# Tuning a nanobody against a short chain dehydrogenase

A valine in a strand of this Actinomycetes short chain dehydrogenase offers its backbone to a partner for hydrogen bonding. Beside it, a helix presents a small hydrophobic patch, and our nanobody spans both. All structures and binding outcomes here come from computational prediction, and none has been measured.

Target sequence: MGLMAAVLIAGADEDAEIARRLVLAGHTVRFAPLDGASAESLDSLDVLVNIGGAAEETFEGAVESAARVLQTYLPLLQRSAVVVNVSGPRDSPSAAAVNIVTVQYAKAFPRMRINAVEQDAGAIVRMAQVGQDGPTGGYFDATGAPLW

Starting nanobody: QVQLVESGGGSVQAGGSLRLSCAASGNTSIIKAMGWFRQGPGKEREGVASILRDLGITYYTDSVKGRFTISQDNAKNTIYLQMNSLKPEDTAMYFCAGTFIYYSGLLKPSQYDYWGRGTQVTVSS

Backbone model:
Amino acid sequence: MGLMAAVLIAGADEDAEIARRLVLAGHTVRFAPLDGASAESLDSLDVLVNIGGAAEETFEGAVESAARVLQTYLPLLQRSAVVVNVSGPRDSPSAAAVNIVTVQYAKAFPRMRINAVEQDAGAIVRMAQVGQDGPTGGYFDATGAPLW
Amino acid sequence: QVQLVESGGGSVQAGGSLRLSCAASGNTSIIKAMGWFRQGPGKEREGVASILRDLGITYYTDSVKGRFTISQDNAKNTIYLQMNSLKPEDTAMYFCAGTFIYYSGLLKPSQYDYWGRGTQVTVSS
């Protein structure tokens, strides 16, 4: 398991706490959107932290926002990459939407680890570092426990 | 389009202090980290100190720890290098640099995209 991953955080305002924890763990961190200089320095991405659905108030908006980020940045991901889809509050339309997007993409990309997580910096960072033998298509709470 | 301008260089006797400044202008909101590099006579450019602007993380090369302090004033888009207990081996052209990426251990020149023109620091014995 490599600790020096290239991470992209996308789909919301820059979250300094997630970035801080990932940098302290030894990773490189970029925020979307990628501009020319940032894109030119990038060979490939190991991890996508997708916050696109987390703040959406409707189910349909959350599906669209989460899926848009995935569709935009999946081509840059390594075949065995890790994707963390961040959901809004438990029992929200965002949580339902992000879970569905997560399951569908995990089925489509079985070599990747694609999971949903509640919006908590520690949980996001833990799931961003899951290994190739780790879960995929799952949904995890702020403590890292599975929600199903 | 980011521009970096260093100031504060000069000559000082060993044991003295200097404070370098680097002002960033242009599209500065995209700069994630800034740092100081130096190049002495006949030597390669080396990292001195860096700061990850919004993360509260700093890095120092071993030879300056305890003597140099990097700091920032984000309202002025400026970083500083306070250099205390200066030694003749600190004599170098000091460069300010910036990057769009948060790297761990951000002291390598290849990690930086924008560079200032440099300011000379000369420490006489």

Numbering runs sequentially along each chain, without an antibody scheme. In the nanobody's CDR3, Y102 pairs backbone to backbone with that valine, target V29. In CDR2, L55 and I57 lie on the helix, while K32 in CDR1 forms a salt bridge with target E14. Every mutation is in the nanobody, and each mutant is compared with the baseline, the best design so far.

## D113L

For D113L, predicted binding shows a loss relative to the baseline. The CDR3 aspartate has no lasting contact with the target, and the leucine mutant cannot be placed reliably, so the contacts offer no explanation.

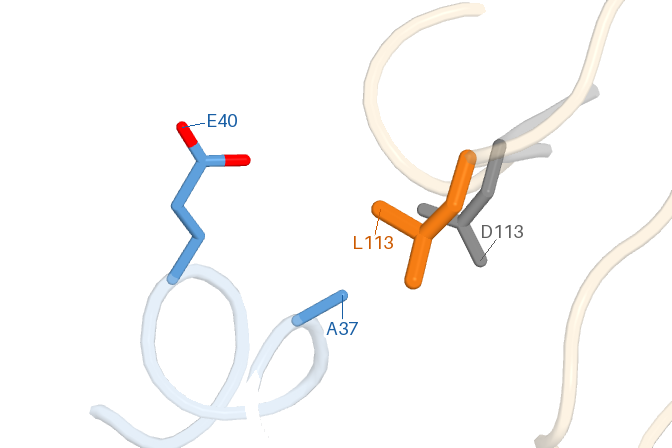
D113L, with the old side chain in gray, the new one in orange, and target A37 and E40 in blue. Here and below, any dashes link polar atoms that lie close in one sampled model; the discussion ignores those that don't recur across predictions.

## L55Y

If L55Y is made, binding is expected to be poorer. The leucine rests against target A16 and R20, whereas the mutant finds no convincing position. A rigid phenol ring may be too bulky for this stretch of helix.

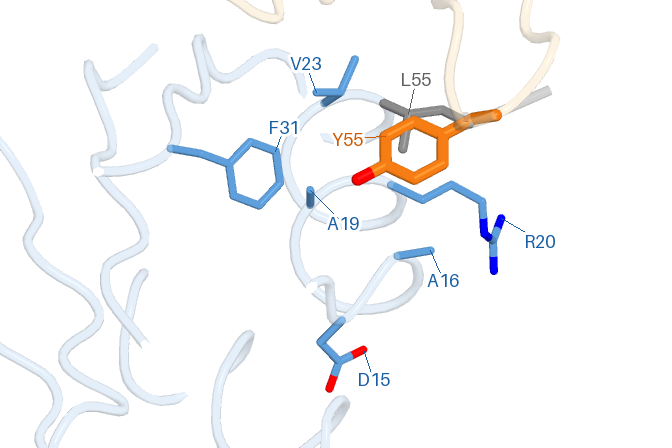
L55Y beside target A16, A19, R20 and V23.

## Y112F

It would seem that Y112F leaves predicted affinity higher, and it is carried forward. Neither ring at this CDR3 position steadily touches the target, so removing the hydroxyl presumably acts indirectly, perhaps through the loop's shape.

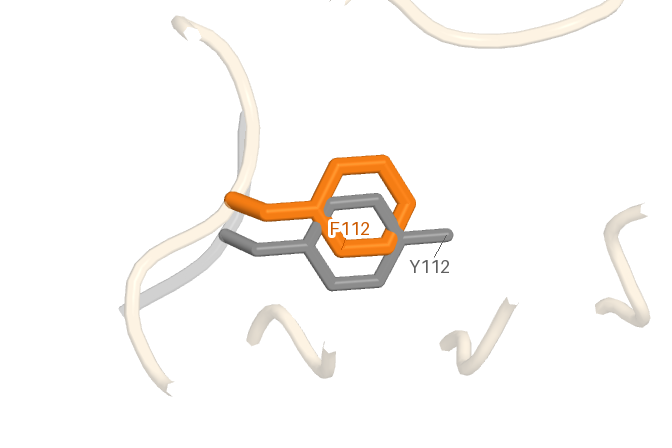
Y112F, with no target residue near enough to draw.

## A33G

For A33G, the computed result is a gain in binding, so it joins the baseline. Neither residue at this CDR1 position holds a target contact, and nanobody Y102 actually loses its packing against target V23. Glycine may give the loops room to adjust, but the contacts do not explain the gain.

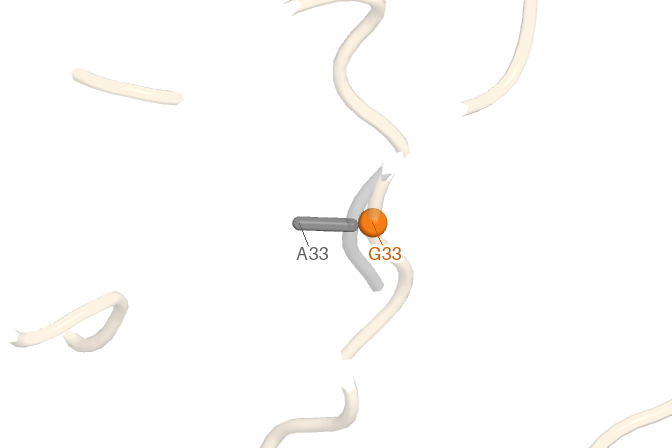
A33G, with no target residue in drawing range.

## D113L with Y112F and A33G in place

If D113L is made on this baseline, binding is predicted to be far poorer. Again the aspartate has no steady contact to lose, and the mutant's placement is uncertain, leaving the cause open.

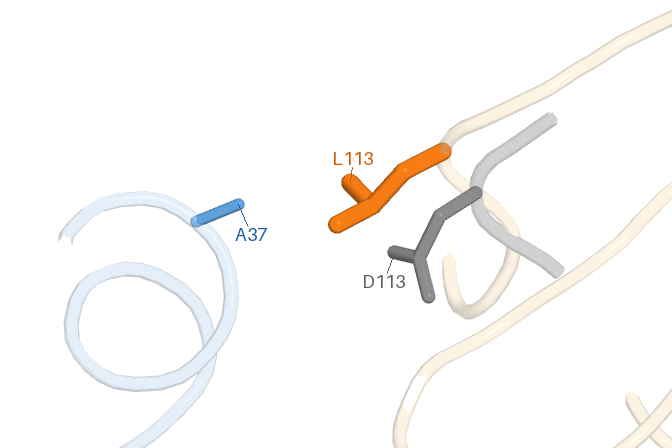
D113L near target A37.

## K32H, D54I and F100W

Together, K32H, D54I and F100W appear to leave modelled affinity much lower. In the baseline, K32 pairs with target E14, D54 grazes target A16, and F100 covers target A37 and S38. No reliable complex emerges for the mutant. A mostly neutral histidine is a weak stand-in for lysine and tryptophan may crowd the helix, but the effects cannot be separated.

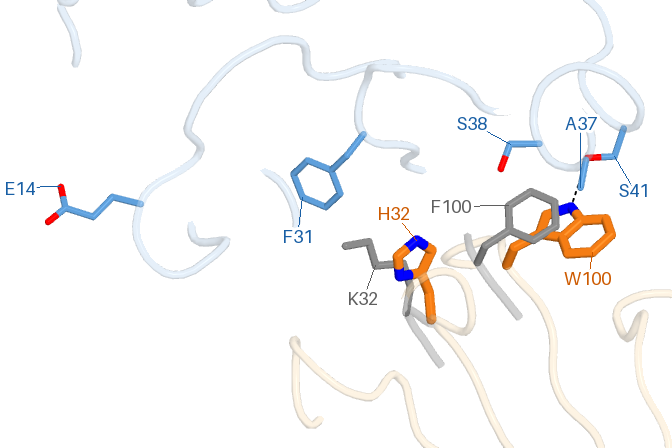
F100W and K32H with target E14, F31, A37 and S38.

## L52R, Y102R and S104I

For L52R, Y102R and S104I, the prediction is a large loss of binding. L52 only brushes target V23, but Y102 lies against target A19, V29 and F31, and S104 hydrogen bonds to the backbone of target V23. The mutant has no trustworthy placement, plausibly because arginine brings charge to a nonpolar patch and isoleucine lacks the serine's hydroxyl.

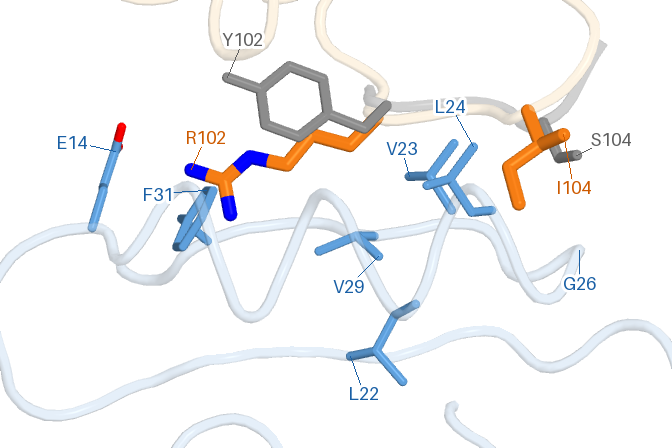
Y102R and S104I laid onto the earlier design's pose, with target V23, G26, V29 and F31.

## L55I, I101V and Y103F

With L55I, I101V and Y103F, binding is expected to be poorer. V101 and F103 keep their predecessors' contacts with target R30 and T28, respectively. Residue 55 trades target A19 for V23, which nanobody Y102 also regains. The interface survives, so the cost may lie in finer details of fit, with no single mutation identifiable as the cause.

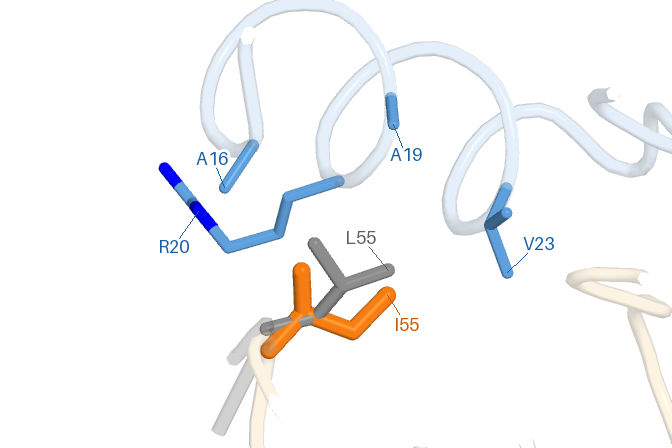
L55I against target A16, A19, R20 and V23.

## K32Y, I57E and I101A

It would seem that K32Y, I57E and I101A leave computed affinity far lower. The mutant, which cannot be positioned with confidence, gives up the charge that pairs with target E14 and most of the side chain lying along target R30. It also puts a carboxylate where isoleucine covers target V23 and L24. Any of these could contribute.

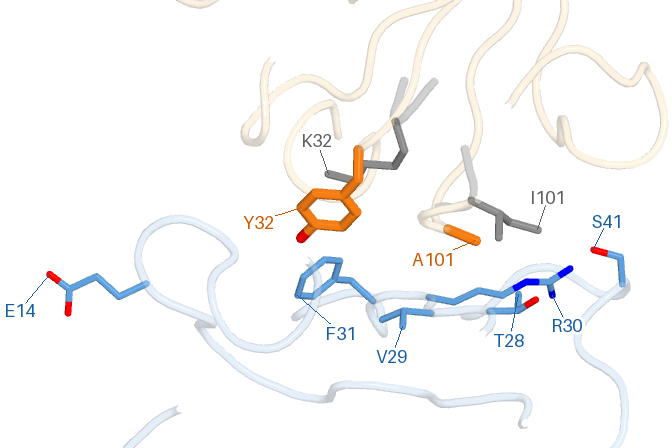
I101A and K32Y with target E14, T28 and R30.

## I101V, Y102F and Y103F

For I101V, Y102F and Y103F, modelled binding falls far below the baseline. All three positions keep their partners on the target strand, and F102 retains the backbone bond while adding target V23. Elsewhere, nanobody K32 loses its salt bridge and S104 its packing against target V23. The tyrosine hydroxyls may help seat the loop, though this mutant isolates neither.

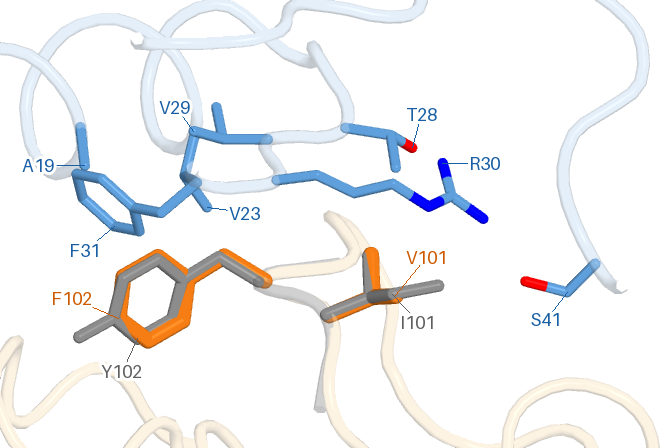
Y102F and I101V with target A19, V23, V29, R30 and F31.

## D54E, I57F and F100G

If D54E, I57F and F100G are made, binding is predicted to be much poorer. F57 reaches target R20 as well as V23 and L24, but E54 holds no contact and G100 abandons target A37 and S38. The nanobody's K32 salt bridge also goes, and its L55 leaves target A16 and A19. The larger ring might displace CDR2, or glycine might loosen CDR3.

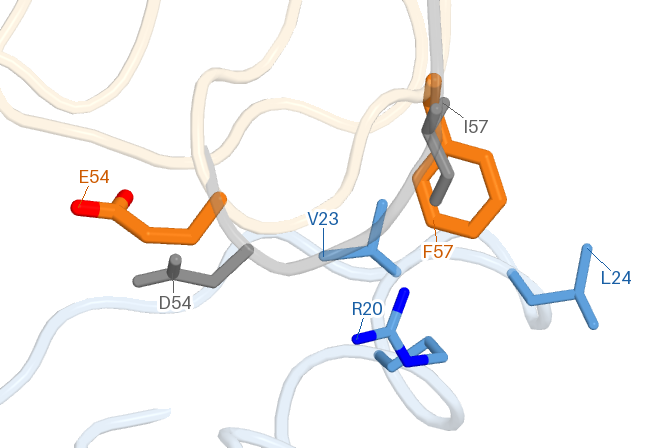
I57F and D54E with target R20, V23 and L24.

## I30L, F100Y and S104V

Combined, I30L, F100Y and S104V seem to leave predicted affinity much lower. Beforehand, I30 just reaches target D35 and F100 rests on target A37 and S38. Afterwards there is no dependable pose to inspect. One plausible contributor is that valine cannot supply the serine's side-chain hydrogen bond to the backbone of target V23.

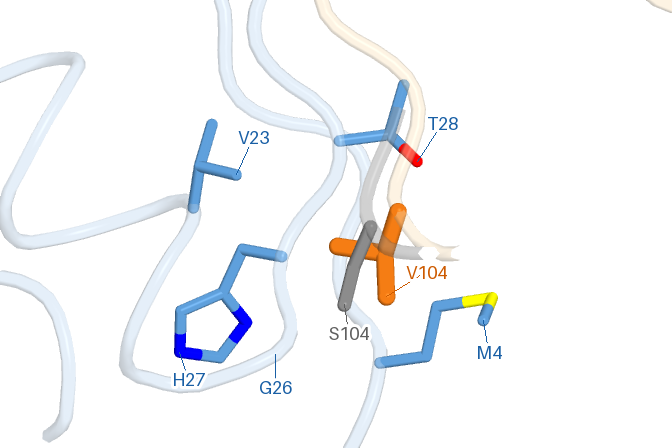
S104V beside target V23, G26, H27 and T28.

## K32P, D54N and Y102I

For K32P, D54N and Y102I, the computed result is a large drop in binding. The mutant's position is unresolved. D54 has only a glancing contact with target A16, so the likelier causes are proline removing the charge opposite target E14 and isoleucine replacing the ring against target A19, V29 and F31.

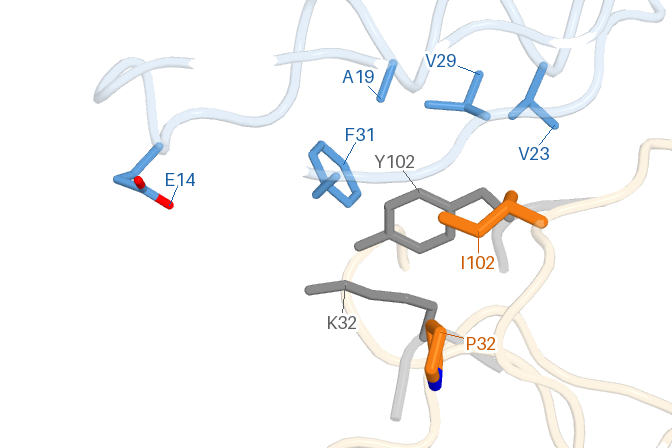
Y102I and K32P with target E14, A19, V29 and F31.

## F100A, L106N and D113L

If F100A, L106N and D113L are made, binding is expected to be better, and all three enter the baseline. A100 keeps target A37 but releases S38, while L113 now lies against target A37 and E40. Residue 106 has no steady target contact before or after. The gain comes although nanobody K32 loses its salt bridge and L55 loses target A16.

D113L alone fares worse on both earlier baselines, so context evidently matters. Shrinking residue 100 may clear room for the leucine, though a contribution from L106N cannot be excluded.

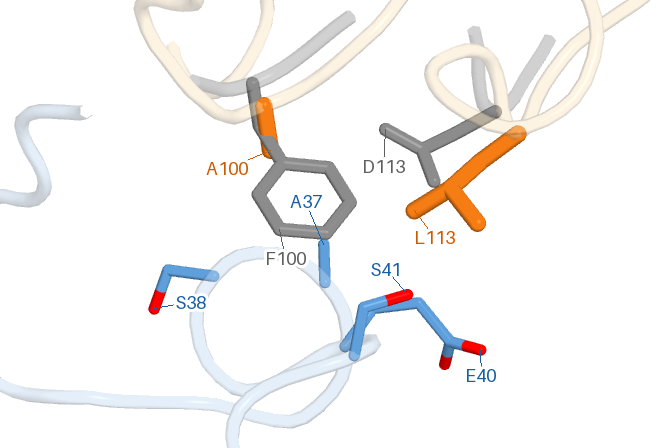
F100A and D113L with target A37, S38, E40 and S41.

## L55F, Y102H and Y103F

It would seem that L55F, Y102H and Y103F leave modelled affinity far lower. In the baseline, L55 and Y102 share target A19 and V23, while Y103 lies on target T28. The mutant yields no reliable complex. An aromatic residue at 55 may again fit badly, and histidine is probably too small and polar to replace Y102.

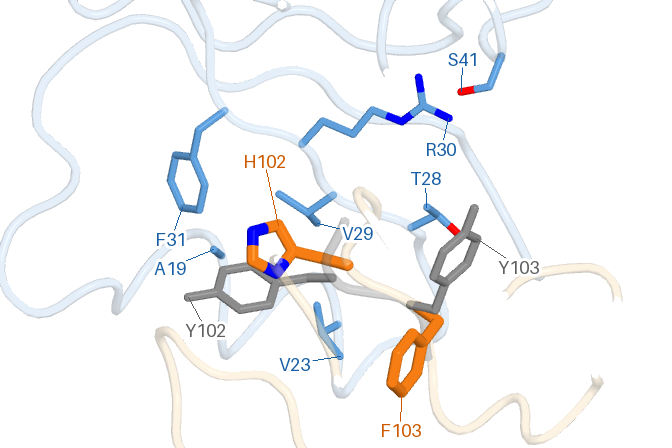
Y102H and Y103F with target A19, V23, T28, V29 and F31.

## I57V

For I57V, predicted binding shows a large loss. Isoleucine spans target V23 and L24, whereas valine reaches only L24. That extra carbon appears to be needed to cover the hydrophobic patch.

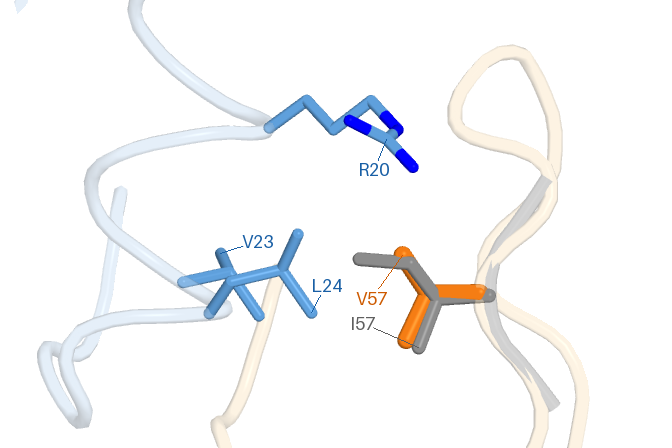
I57V against target R20, V23 and L24.

## Y102I

If Y102I is made alone, binding is expected to be far poorer. The tyrosine covers target A19, V23, V29 and F31, and without it the nanobody cannot be placed confidently. Isoleucine could in principle make the same backbone bond, which suggests that the broad, flat side chain matters.

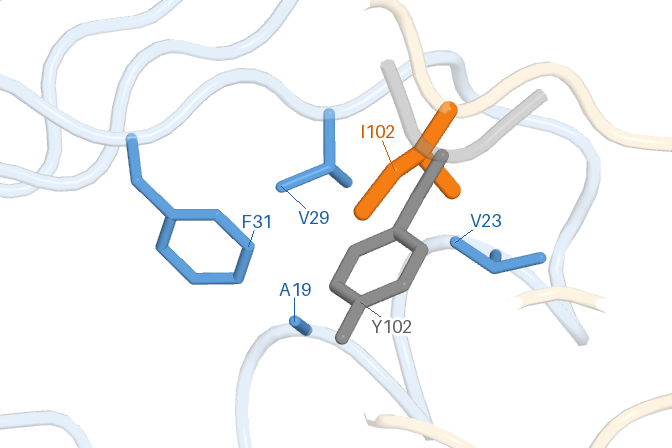
Y102I among target A19, V23, V29 and F31.

## I101Y

I101Y appears to leave computed affinity much lower. The tyrosine keeps target R30 and adds T28, and nanobody L55 gains a backbone hydrogen bond to target R20. However, I57 loses target V23 and A100 loses target A37, as though the larger ring shifts the nanobody off its seat.

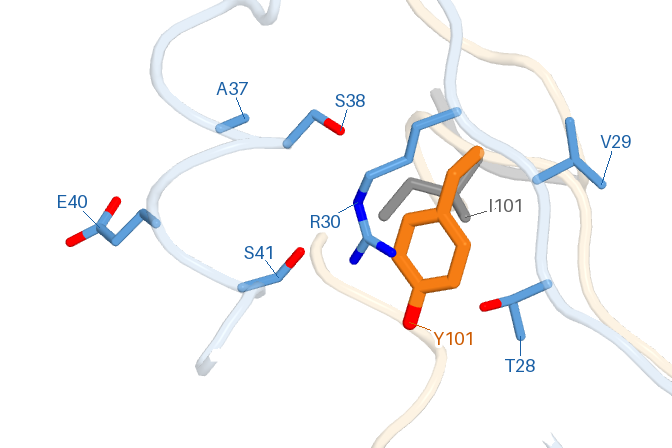
I101Y with target T28, R30, A37 and S41.

## What the predictions favor

The best design carries A33G, F100A, L106N, Y112F and D113L. It is predicted to bind far better than the starting nanobody, and its interface is modelled with confidence.

Final nanobody: QVQLVESGGGSVQAGGSLRLSCAASGNTSIIKGMGWFRQGPGKEREGVASILRDLGITYYTDSVKGRFTISQDNAKNTIYLQMNSLKPEDTAMYFCAGTAIYYSGNLKPSQFLYWGRGTQVTVSS

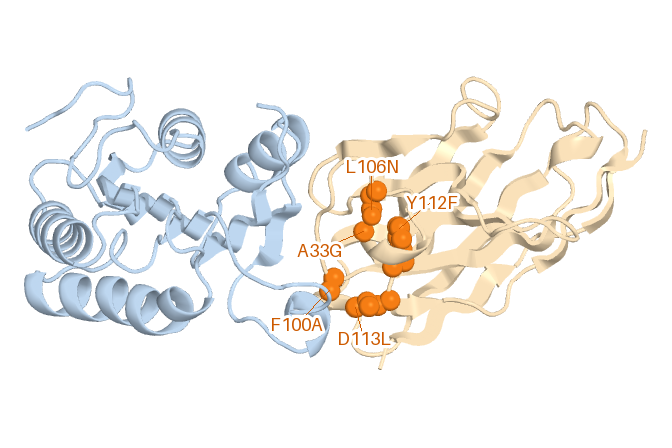
The final complex, with the target in pale blue, the nanobody in pale orange and its changed side chains as orange spheres.

The predictions favor a CDR3 that follows the target strand, with tyrosine at 102 bonded to the backbone of target V29 and covering the adjacent nonpolar surface. Around it, they keep isoleucine at 101 against target R30, tyrosine at 103 on target T28, and a small hydrogen-bonding serine at 104, although 103 and 104 are only tested in combinations. On the target helix from A19 to L24, they favor closely fitted aliphatic side chains, leucine at 55 and isoleucine at 57.

Near target A37, leucine at 113 is favored only alongside alanine at 100 and asparagine at 106, a set that can do without the salt bridge to target E14. The changes to avoid are rings at 55 or 101, a shorter side chain at 57, replacement of Y102 and, probably, charge against the hydrophobic patch.